# Changes to a minibinder against a lipocalin-like protein

The target was a lipocalin-like domain-containing protein from Chitinophagaceae.

Target sequence: MALAVSTIFAFCSKSNDTNNSYSGKWELRITDNGSTGYKEHAEGNGNKFLISDDSLYCFANHKLQYTRAFTLVKDTLRGYGEDRLADKLVSDDDYLSTHFFEVSNNNLTVYTGIPAADGGKAVYVRIN

Starting binder: NSDEVRVNQLFIFLKVILRFAAKKKGMDGATAREIIRKLKARGASPDEIQEVANEVLEKYGVSDDEMLEIAAEYRKAVAAAQ

Folding the sequences together gives this model.
């Protein structure tokens, strides 16, 4: 964790050159994965990401699940439509370092990158 | 080790939350200190500390905007602790 703090400092420099529209409050609206299929989620569901600078705060059902420092690096997102450059999450948690983030307008899409056969996506909308 | 570092960081996080609750939400400062004392006395695990943090956030109605303020203070506290 102390070494991760030092590493995060270096990674934060890299992320400052990317899209800075990730900061804010994001609530889940759509999940689509191999195990549960396509689902829509009502407003006020409490499944949220709060993103502040280089830290994210994940809530499920209104309860904080984890906090992580992270950076974003460009890598190729494959298997979710057209192959394209997207932001890959990098953190001291190996599992979270398999995720891709993509912001378009007021949507944050999170793609799971490791289980290609069981990969999935979640779409969040920005809330105020 | 990594568990001790995680516990220490979660205590920093909880302390920031408690300070916020005491200053902005009417929590009594003695209550805040007792929460920390009890967790340390029982050697609370990372999960237990996180659960208590969640209980405080919920009980005192901490909004998303307030959580982002807490997040900024937490980052400063972690940096100060090295």
């Amino acid at each position: 964790m102390a070494l991760a703090v030092s590493t995060i400092f270096a990674f934060c420099s890299k992320s400052n050159d990317t899209n800075n529209s990730y900061s804010g409050k994001w609530e889940l609206r759509i999940t689509d994965n191999g195990s549960t299929g396509y689902k829509e989620h009502a407003e006020g569901n409490g499944n949220k990401f709060l993103i502040s600078d280089d830290s994210l705060y994940c809530f499920a059902n209104h309860k904080l699940q984890y906090t992580r420092a992270f950076t974003l690096v460009k890598d190729t997102l494959r298997g979710y439509g057209e192959d394209r450059l997207a932001d890959k999450l990098v953190s001291d948690d190996d599992y979270l370092s398999t995720h891709f983030f993509e912001v378009s307008n007021n949507n944050l899409t999170v793609y799971t990158g490791i289980p290609a056969a069981d990969g999935g996506k979640a779409v969040y909308v920005r809330i105020n | 080790n990594s568990d001790e570092v995680r516990v220490n960081q979660l205590f920093i996080f909880l302390k920031v939350i408690l300070r916020f609750a005491a200053k902005k939400k009417g929590m009594d400062g003695a209550t805040a200190r007792e929460i920390i004392r009890k967790l340390k006395a029982r050697g609370a695990s990372p999960d237990e500390i996180q659960e208590v943090a969640n209980e405080v956030l919920e009980k005192y109605g901490v909004s998303d905007d307030e959580m982002l303020e807490i997040a900024a203070e937490y980052r400063k506290a972690v940096a100060a602790a090295q």

All structures and binding effects described here were predicted by computation, and none was measured.

## Candidate 1: R75Y

R75Y replaced Arg75 in the binder's fourth helix, which had formed a salt bridge with Asp54 in a target loop. Our calculations indicated that the change disfavored complex formation, and it was dropped. The variant could not be placed reliably on the target. A bulky aromatic ring may have been a poor match for this polar, acidic spot.

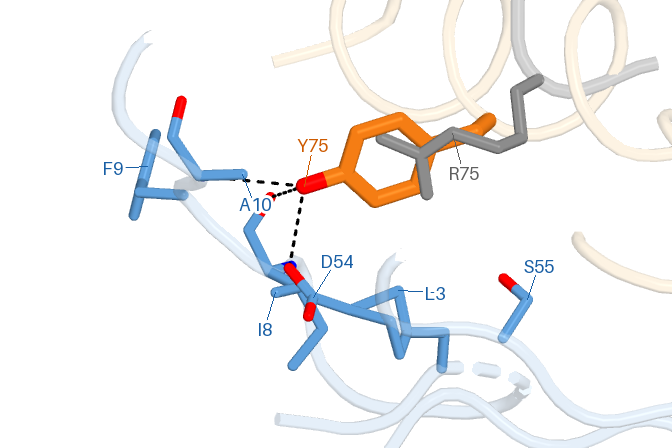
R75Y near target Asp54 and Ser55, with the old side chain in gray, the new one in orange and target residues in blue. The close-ups each come from a single predicted structure, whose polar contacts are dashed; the discussion ignores those that don't recur across predictions.

## Candidate 2: D64E

Binder Asp64, in helix 4, lay against target Lys25 and Leu50 and formed a salt bridge with Lys48. The predicted verdict on D64E was reduced binding, so aspartate stayed. No dependable binding arrangement emerged. Since glutamate kept the charge and added only a methylene group, the reach of the side chain probably mattered here.

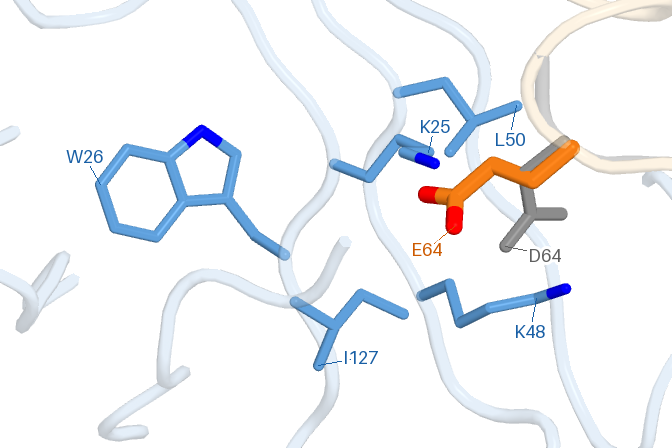
D64E laid onto the earlier design's pose, near target Lys25, Lys48 and Leu50.

## Candidate 3: M67F

We evaluated M67F in helix 4, where binder Met67 rested on target Leu50, Tyr57 and Phe59. This binder was predicted to bind far more strongly than the running best, and it took that place. Phe67 kept these partners and also reached target Leu64, although binder Leu68 lost contact with target Lys25. The broad, rigid ring likely covered this hydrophobic patch of the target's strands more fully than the slender methionine had.

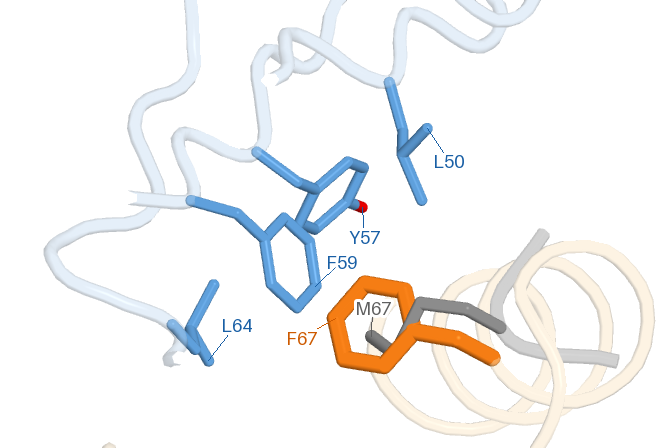
M67F among target Leu50, Tyr57, Phe59 and Leu64.

## Candidate 4: L68D

L68D altered the next position in helix 4, where binder Leu68 now sat against target Leu50. For this binder, the change was predicted to hinder binding greatly, and it was discarded. The position of the variant on the target was uncertain. A carboxylate beside a leucine would have given up water without gaining hydrophobic contact, a plausible cost even with target Lys25 nearby.

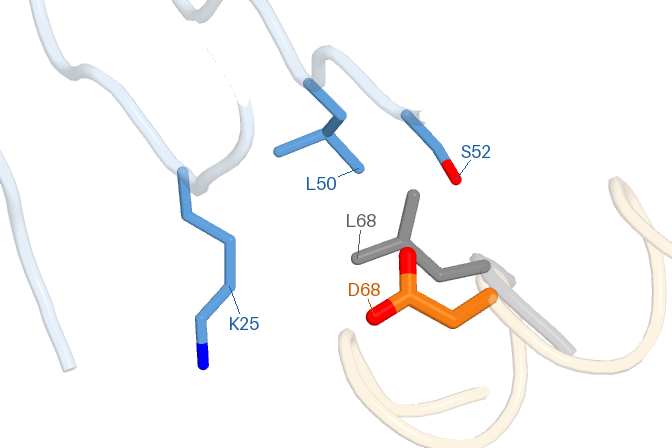
L68D laid onto the earlier design's pose, near target Lys25, Leu50 and Ser52.

## Candidate 5: Q50K, D64L, F67L and R75N

This candidate combined Q50K in helix 3 with D64L, F67L and R75N in helix 4. Binder Gln50 had hydrogen-bonded to the backbone of target Leu64 and Gln65, Asp64 had paired with target Lys48, and Phe67 had covered the hydrophobic patch. In the running best, Arg75 made hydrogen bonds to target Ser52 and Tyr57 and a salt bridge with Asp53.

The variant was predicted to be a much weaker binder than the running best, and none of its changes was kept. It yielded no trustworthy complex. Losing both the acid at 64 and the ring at 67 could have been costly, but the effects could not be separated.

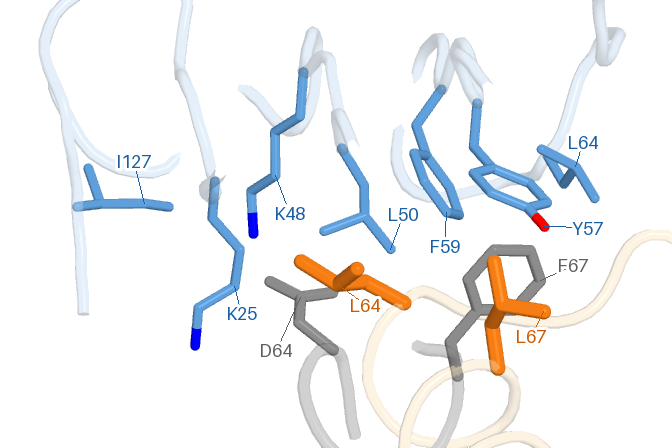
D64L and F67L near target Lys25, Lys48, Leu50, Tyr57, Phe59 and Leu64.

## Candidate 6: D64E, D65G, A71T and R75M

D64E, D65G, A71T and R75M all fell in helix 4. Binder Asp64 and Asp65 had formed salt bridges with target Lys48 and Lys25, respectively. Ala71 had touched target Tyr57, and Arg75 had engaged Ser52, Asp53 and Tyr57.

Relative to the running best, predicted binding deteriorated sharply, and the set was dropped. How the variant would sit on the target was unresolved. D64E had already been unfavorable alone, and glycine both removed a charge and tends to destabilize helices, but no single change could be assigned the loss.

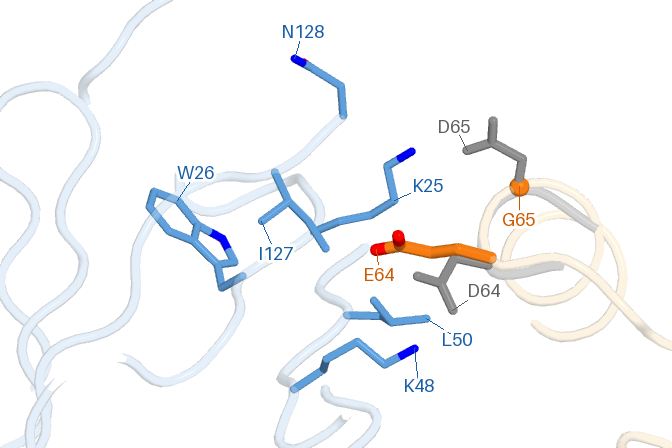
D64E and D65G laid onto the earlier design's pose, near target Lys25, Lys48 and Leu50.

## Candidate 7: V5K

V5K changed binder Val5 in helix 1, which had no consistent contact with the target. Our calculations indicated that it was roughly neutral toward complex formation, and the running best stood. Lys5 found no lasting partner either, which probably explained why the added charge made little difference.

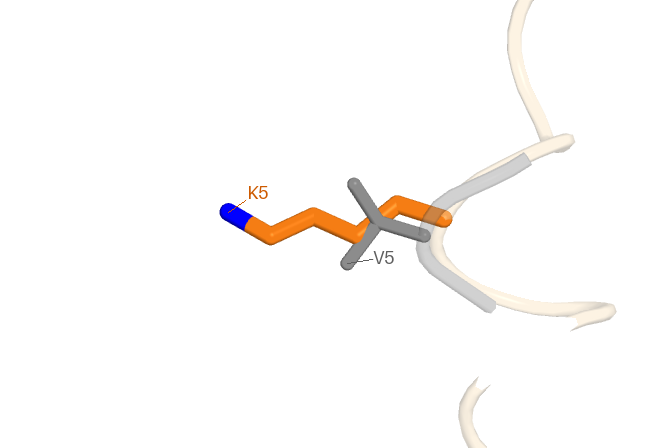
V5K, with no target residue close enough to be drawn.

## Candidate 8: F67R

F67R substituted arginine for binder Phe67, which lay on target Leu50, Tyr57, Phe59 and Leu64. The predicted verdict was greatly reduced binding, so phenylalanine was retained. No reliable bound structure was obtained. The patch offered no acidic partner for a guanidinium group, and burying that charge in place of the ring was likely expensive.

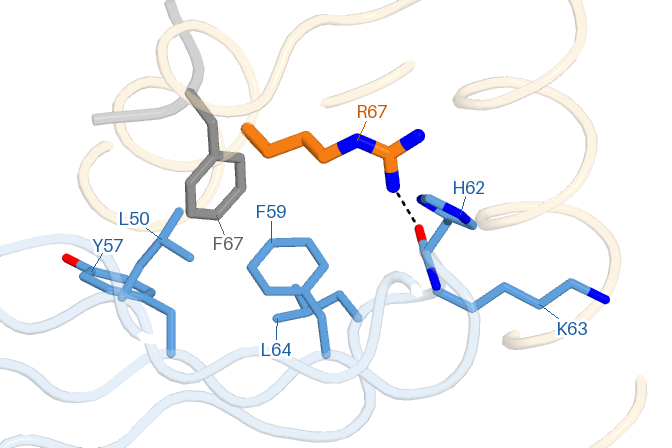
F67R near target Leu50, Tyr57, Phe59, Lys63 and Leu64.

## Candidate 9: Q50I

We evaluated Q50I in helix 3, where binder Gln50 hydrogen-bonded to the backbone of target Leu64 and Gln65. This binder was predicted to bind more strongly, and it became the running best, carrying Q50I alongside M67F. Ile50 gave up the hydrogen bonds and leaned on target Leu64, while binder Leu68 regained contact with target Lys25. Nonpolar contact may have been worth more here than hydrogen bonds that water could also supply.

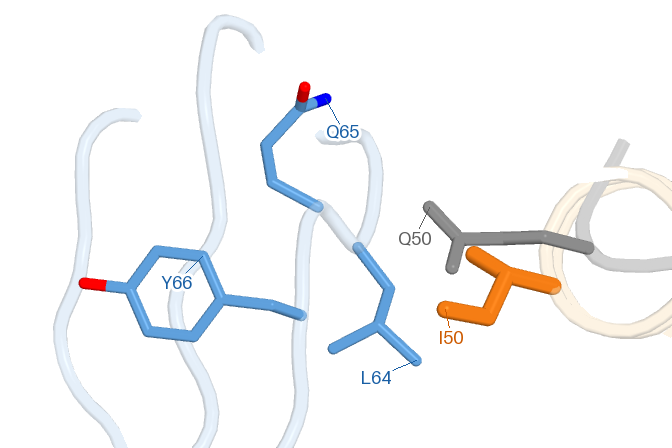
Q50I beside target Leu64, Gln65 and Tyr66.

## Candidate 10: P46A

P46A replaced binder Pro46 in helix 3, a residue with no persistent target contact. For this binder, the change was predicted to be about binding-neutral, and it was not adopted. Ala46 also stayed clear of the target, so any difference in local backbone flexibility apparently mattered little to the interface.

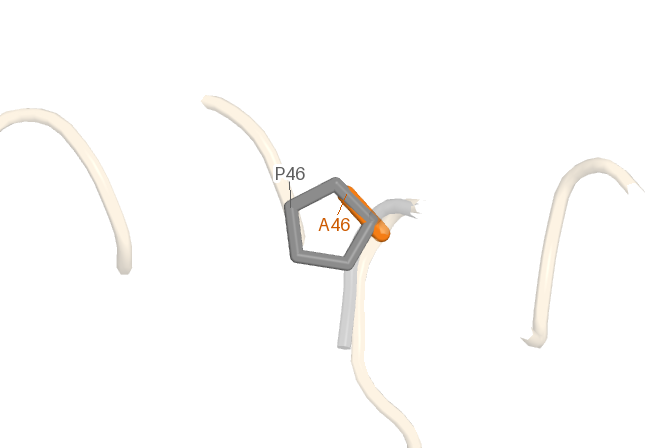
P46A, with no target residue near enough to be shown.

## Candidate 11: S2L, V5K, F13L and R19K

S2L, V5K, F13L and R19K were made together in helix 1. Of the original binder residues, only Phe13 touched the target consistently, at Tyr57, Leu64 and Thr67. The variant was predicted to be a stronger binder than the running best, and all four changes were carried forward.

Lys5 now formed a salt bridge with Asp92 in a target loop, and Leu2 grazed the same residue. Leu13 only brushed target Leu64 and Thr67, and Lys19 made no regular contact. The new charge pair may have helped, but V5K alone had been neutral in an earlier design, so the gain could be credited only to the group.

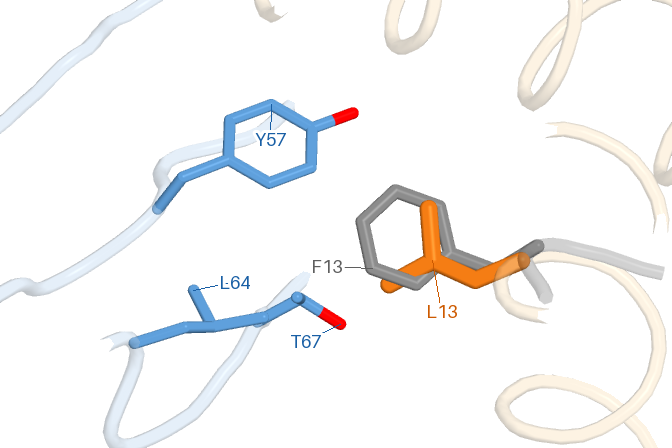
F13L near target Tyr57, Leu64 and Thr67.

## Candidate 12: A71R

A71R lengthened the side chain of binder Ala71, which sat against target Tyr57 from helix 4. Relative to the running best, predicted binding fell steeply, and alanine stayed. Arg71 touched target Leu50, Ser52 and Tyr57 and hydrogen-bonded to Ser52. However, binder Asp64 lost contact with target Leu50, and binder Leu68 with target Lys25. The long side chain may have kept the helix from seating closely.

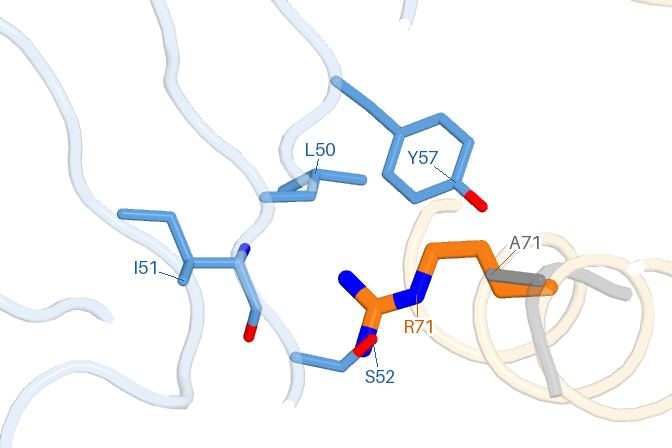
A71R near target Leu50, Ile51, Ser52 and Tyr57.

## Candidate 13: A71Q

A71Q put an uncharged polar side chain in place of binder Ala71, again next to target Tyr57. Our calculations indicated that it strongly disfavored complex formation, and it was set aside. Gln71 hydrogen-bonded to the backbone of target Leu50 and lay against Ser52 and Tyr57. Binder Leu13 gained contact with target Tyr57, while binder Asp64 lost its contact with target Lys25. Since charged and neutral replacements both fared poorly despite added contacts, limited room seemed a likelier cause than charge.

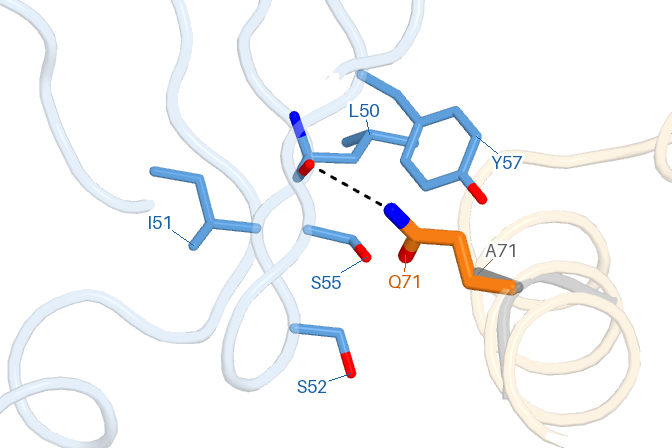
A71Q near target Leu50, Ser52, Ser55 and Tyr57.

## Candidate 14: F67V

F67V placed a small, branched side chain where binder Phe67 had spanned target Leu50, Tyr57, Phe59 and Leu64. The predicted verdict was much reduced binding, and Phe67 remained. Val67 touched the first three but fell short of Leu64. Binder Leu68 shifted from target Lys25 to Leu50, and binder Tyr74 lost contact with target Tyr57. Hydrophobic character alone appeared insufficient, as valine probably left the patch underfilled and also suits helices less well.

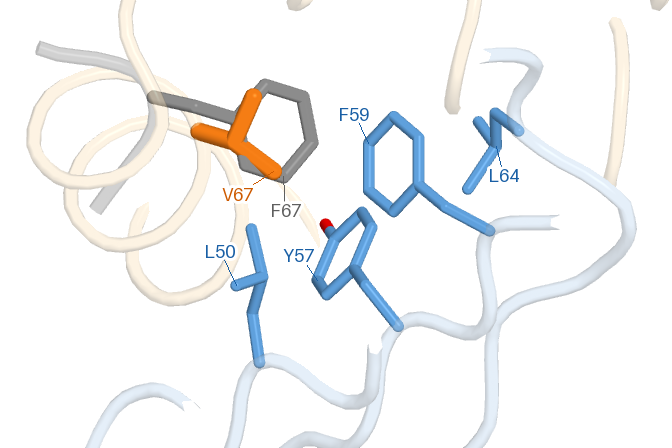
F67V among target Leu50, Tyr57, Phe59 and Leu64.

## Candidate 15: N54W

We evaluated N54W in helix 3, where binder Asn54 lay against target Lys63 and Leu64 and hydrogen-bonded to the Leu64 backbone. This binder was predicted to bind far more weakly than the running best and was not kept.

Trp54 touched the same residues but lacked the hydrogen bond. The salt bridge to target Lys63 passed from binder Glu58 to Glu51, binder Ile50 picked up contacts with target Leu64 and Gln65, and binder Lys5 lost its pairing with target Asp92. The missing hydrogen bond and the bulky ring may together have shifted the binder's seating.

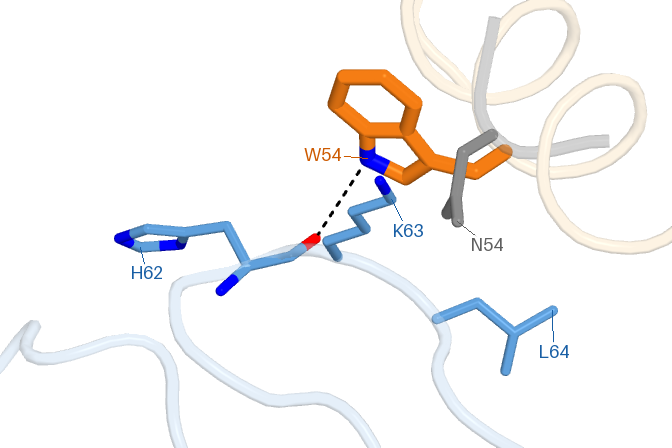
N54W beside target His62, Lys63 and Leu64.

## Candidate 16: R75N

R75N shortened binder Arg75 in helix 4, which in the running best formed a salt bridge with target Asp54. For this binder, the change was predicted to leave binding about the same, and arginine was retained. Asn75 hydrogen-bonded to target Asp53, Ser55 and the backbone of Ser52. These bonds plausibly made up for the salt bridge, suggesting that a compact polar residue could serve where tyrosine had not.

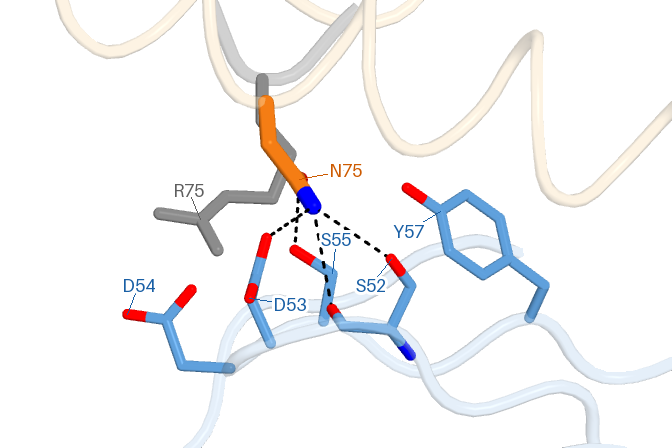
R75N near target Ser52, Asp53, Asp54, Ser55 and Tyr57.

## The best design

Candidate 11 was the best design overall and was predicted to bind far better than the starting binder, with a confidently modelled interface. It carried S2L, V5K, F13L, R19K, Q50I and M67F.

Final binder: NLDEKRVNQLFILLKVILKFAAKKKGMDGATAREIIRKLKARGASPDEIIEVANEVLEKYGVSDDEFLEIAAEYRKAVAAAQ

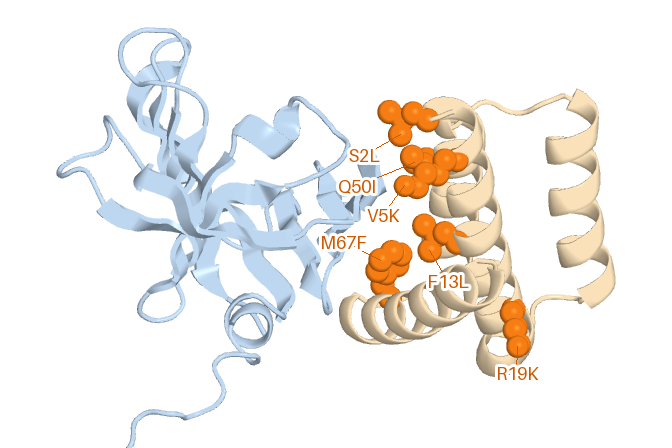
The whole final complex, with the target in pale blue, the binder in pale orange and side chains that differ from the start as orange spheres.

## What the predictions favored against this target

The predictions favored a large aromatic side chain at binder position 67, covering target Leu50, Tyr57, Phe59 and Leu64. Phenylalanine clearly outdid methionine, while valine and arginine were strongly disfavored. Around it, helix 4 did best with a nonpolar Leu68 and a small Ala71, and binder Tyr74 added contact with target Tyr57.

On helix 3, the predictions favored Asn54, with its hydrogen bond to the backbone of target Leu64, over tryptophan. They preferred isoleucine to glutamine at position 50, although Ile50 was not a consistent contact in the final model.

Charge pairs surrounded this center. Binder Asp64 met target Lys48, Asp65 met Lys25, Glu58 met Lys63, and Lys5 and Arg6 met Asp92, though Arg6 also lay near the like charge of target Arg68. Most of these pairs were not tested individually. Position 64 preferred the shorter aspartate to glutamate, and position 75 accepted arginine or asparagine.

The predictions argued against charge at 67 or 68, a small side chain at 67, long ones at 71, and bulky rings at 54 or 75. Added contacts were no guarantee of better predicted binding, particularly when they came at the expense of contacts elsewhere.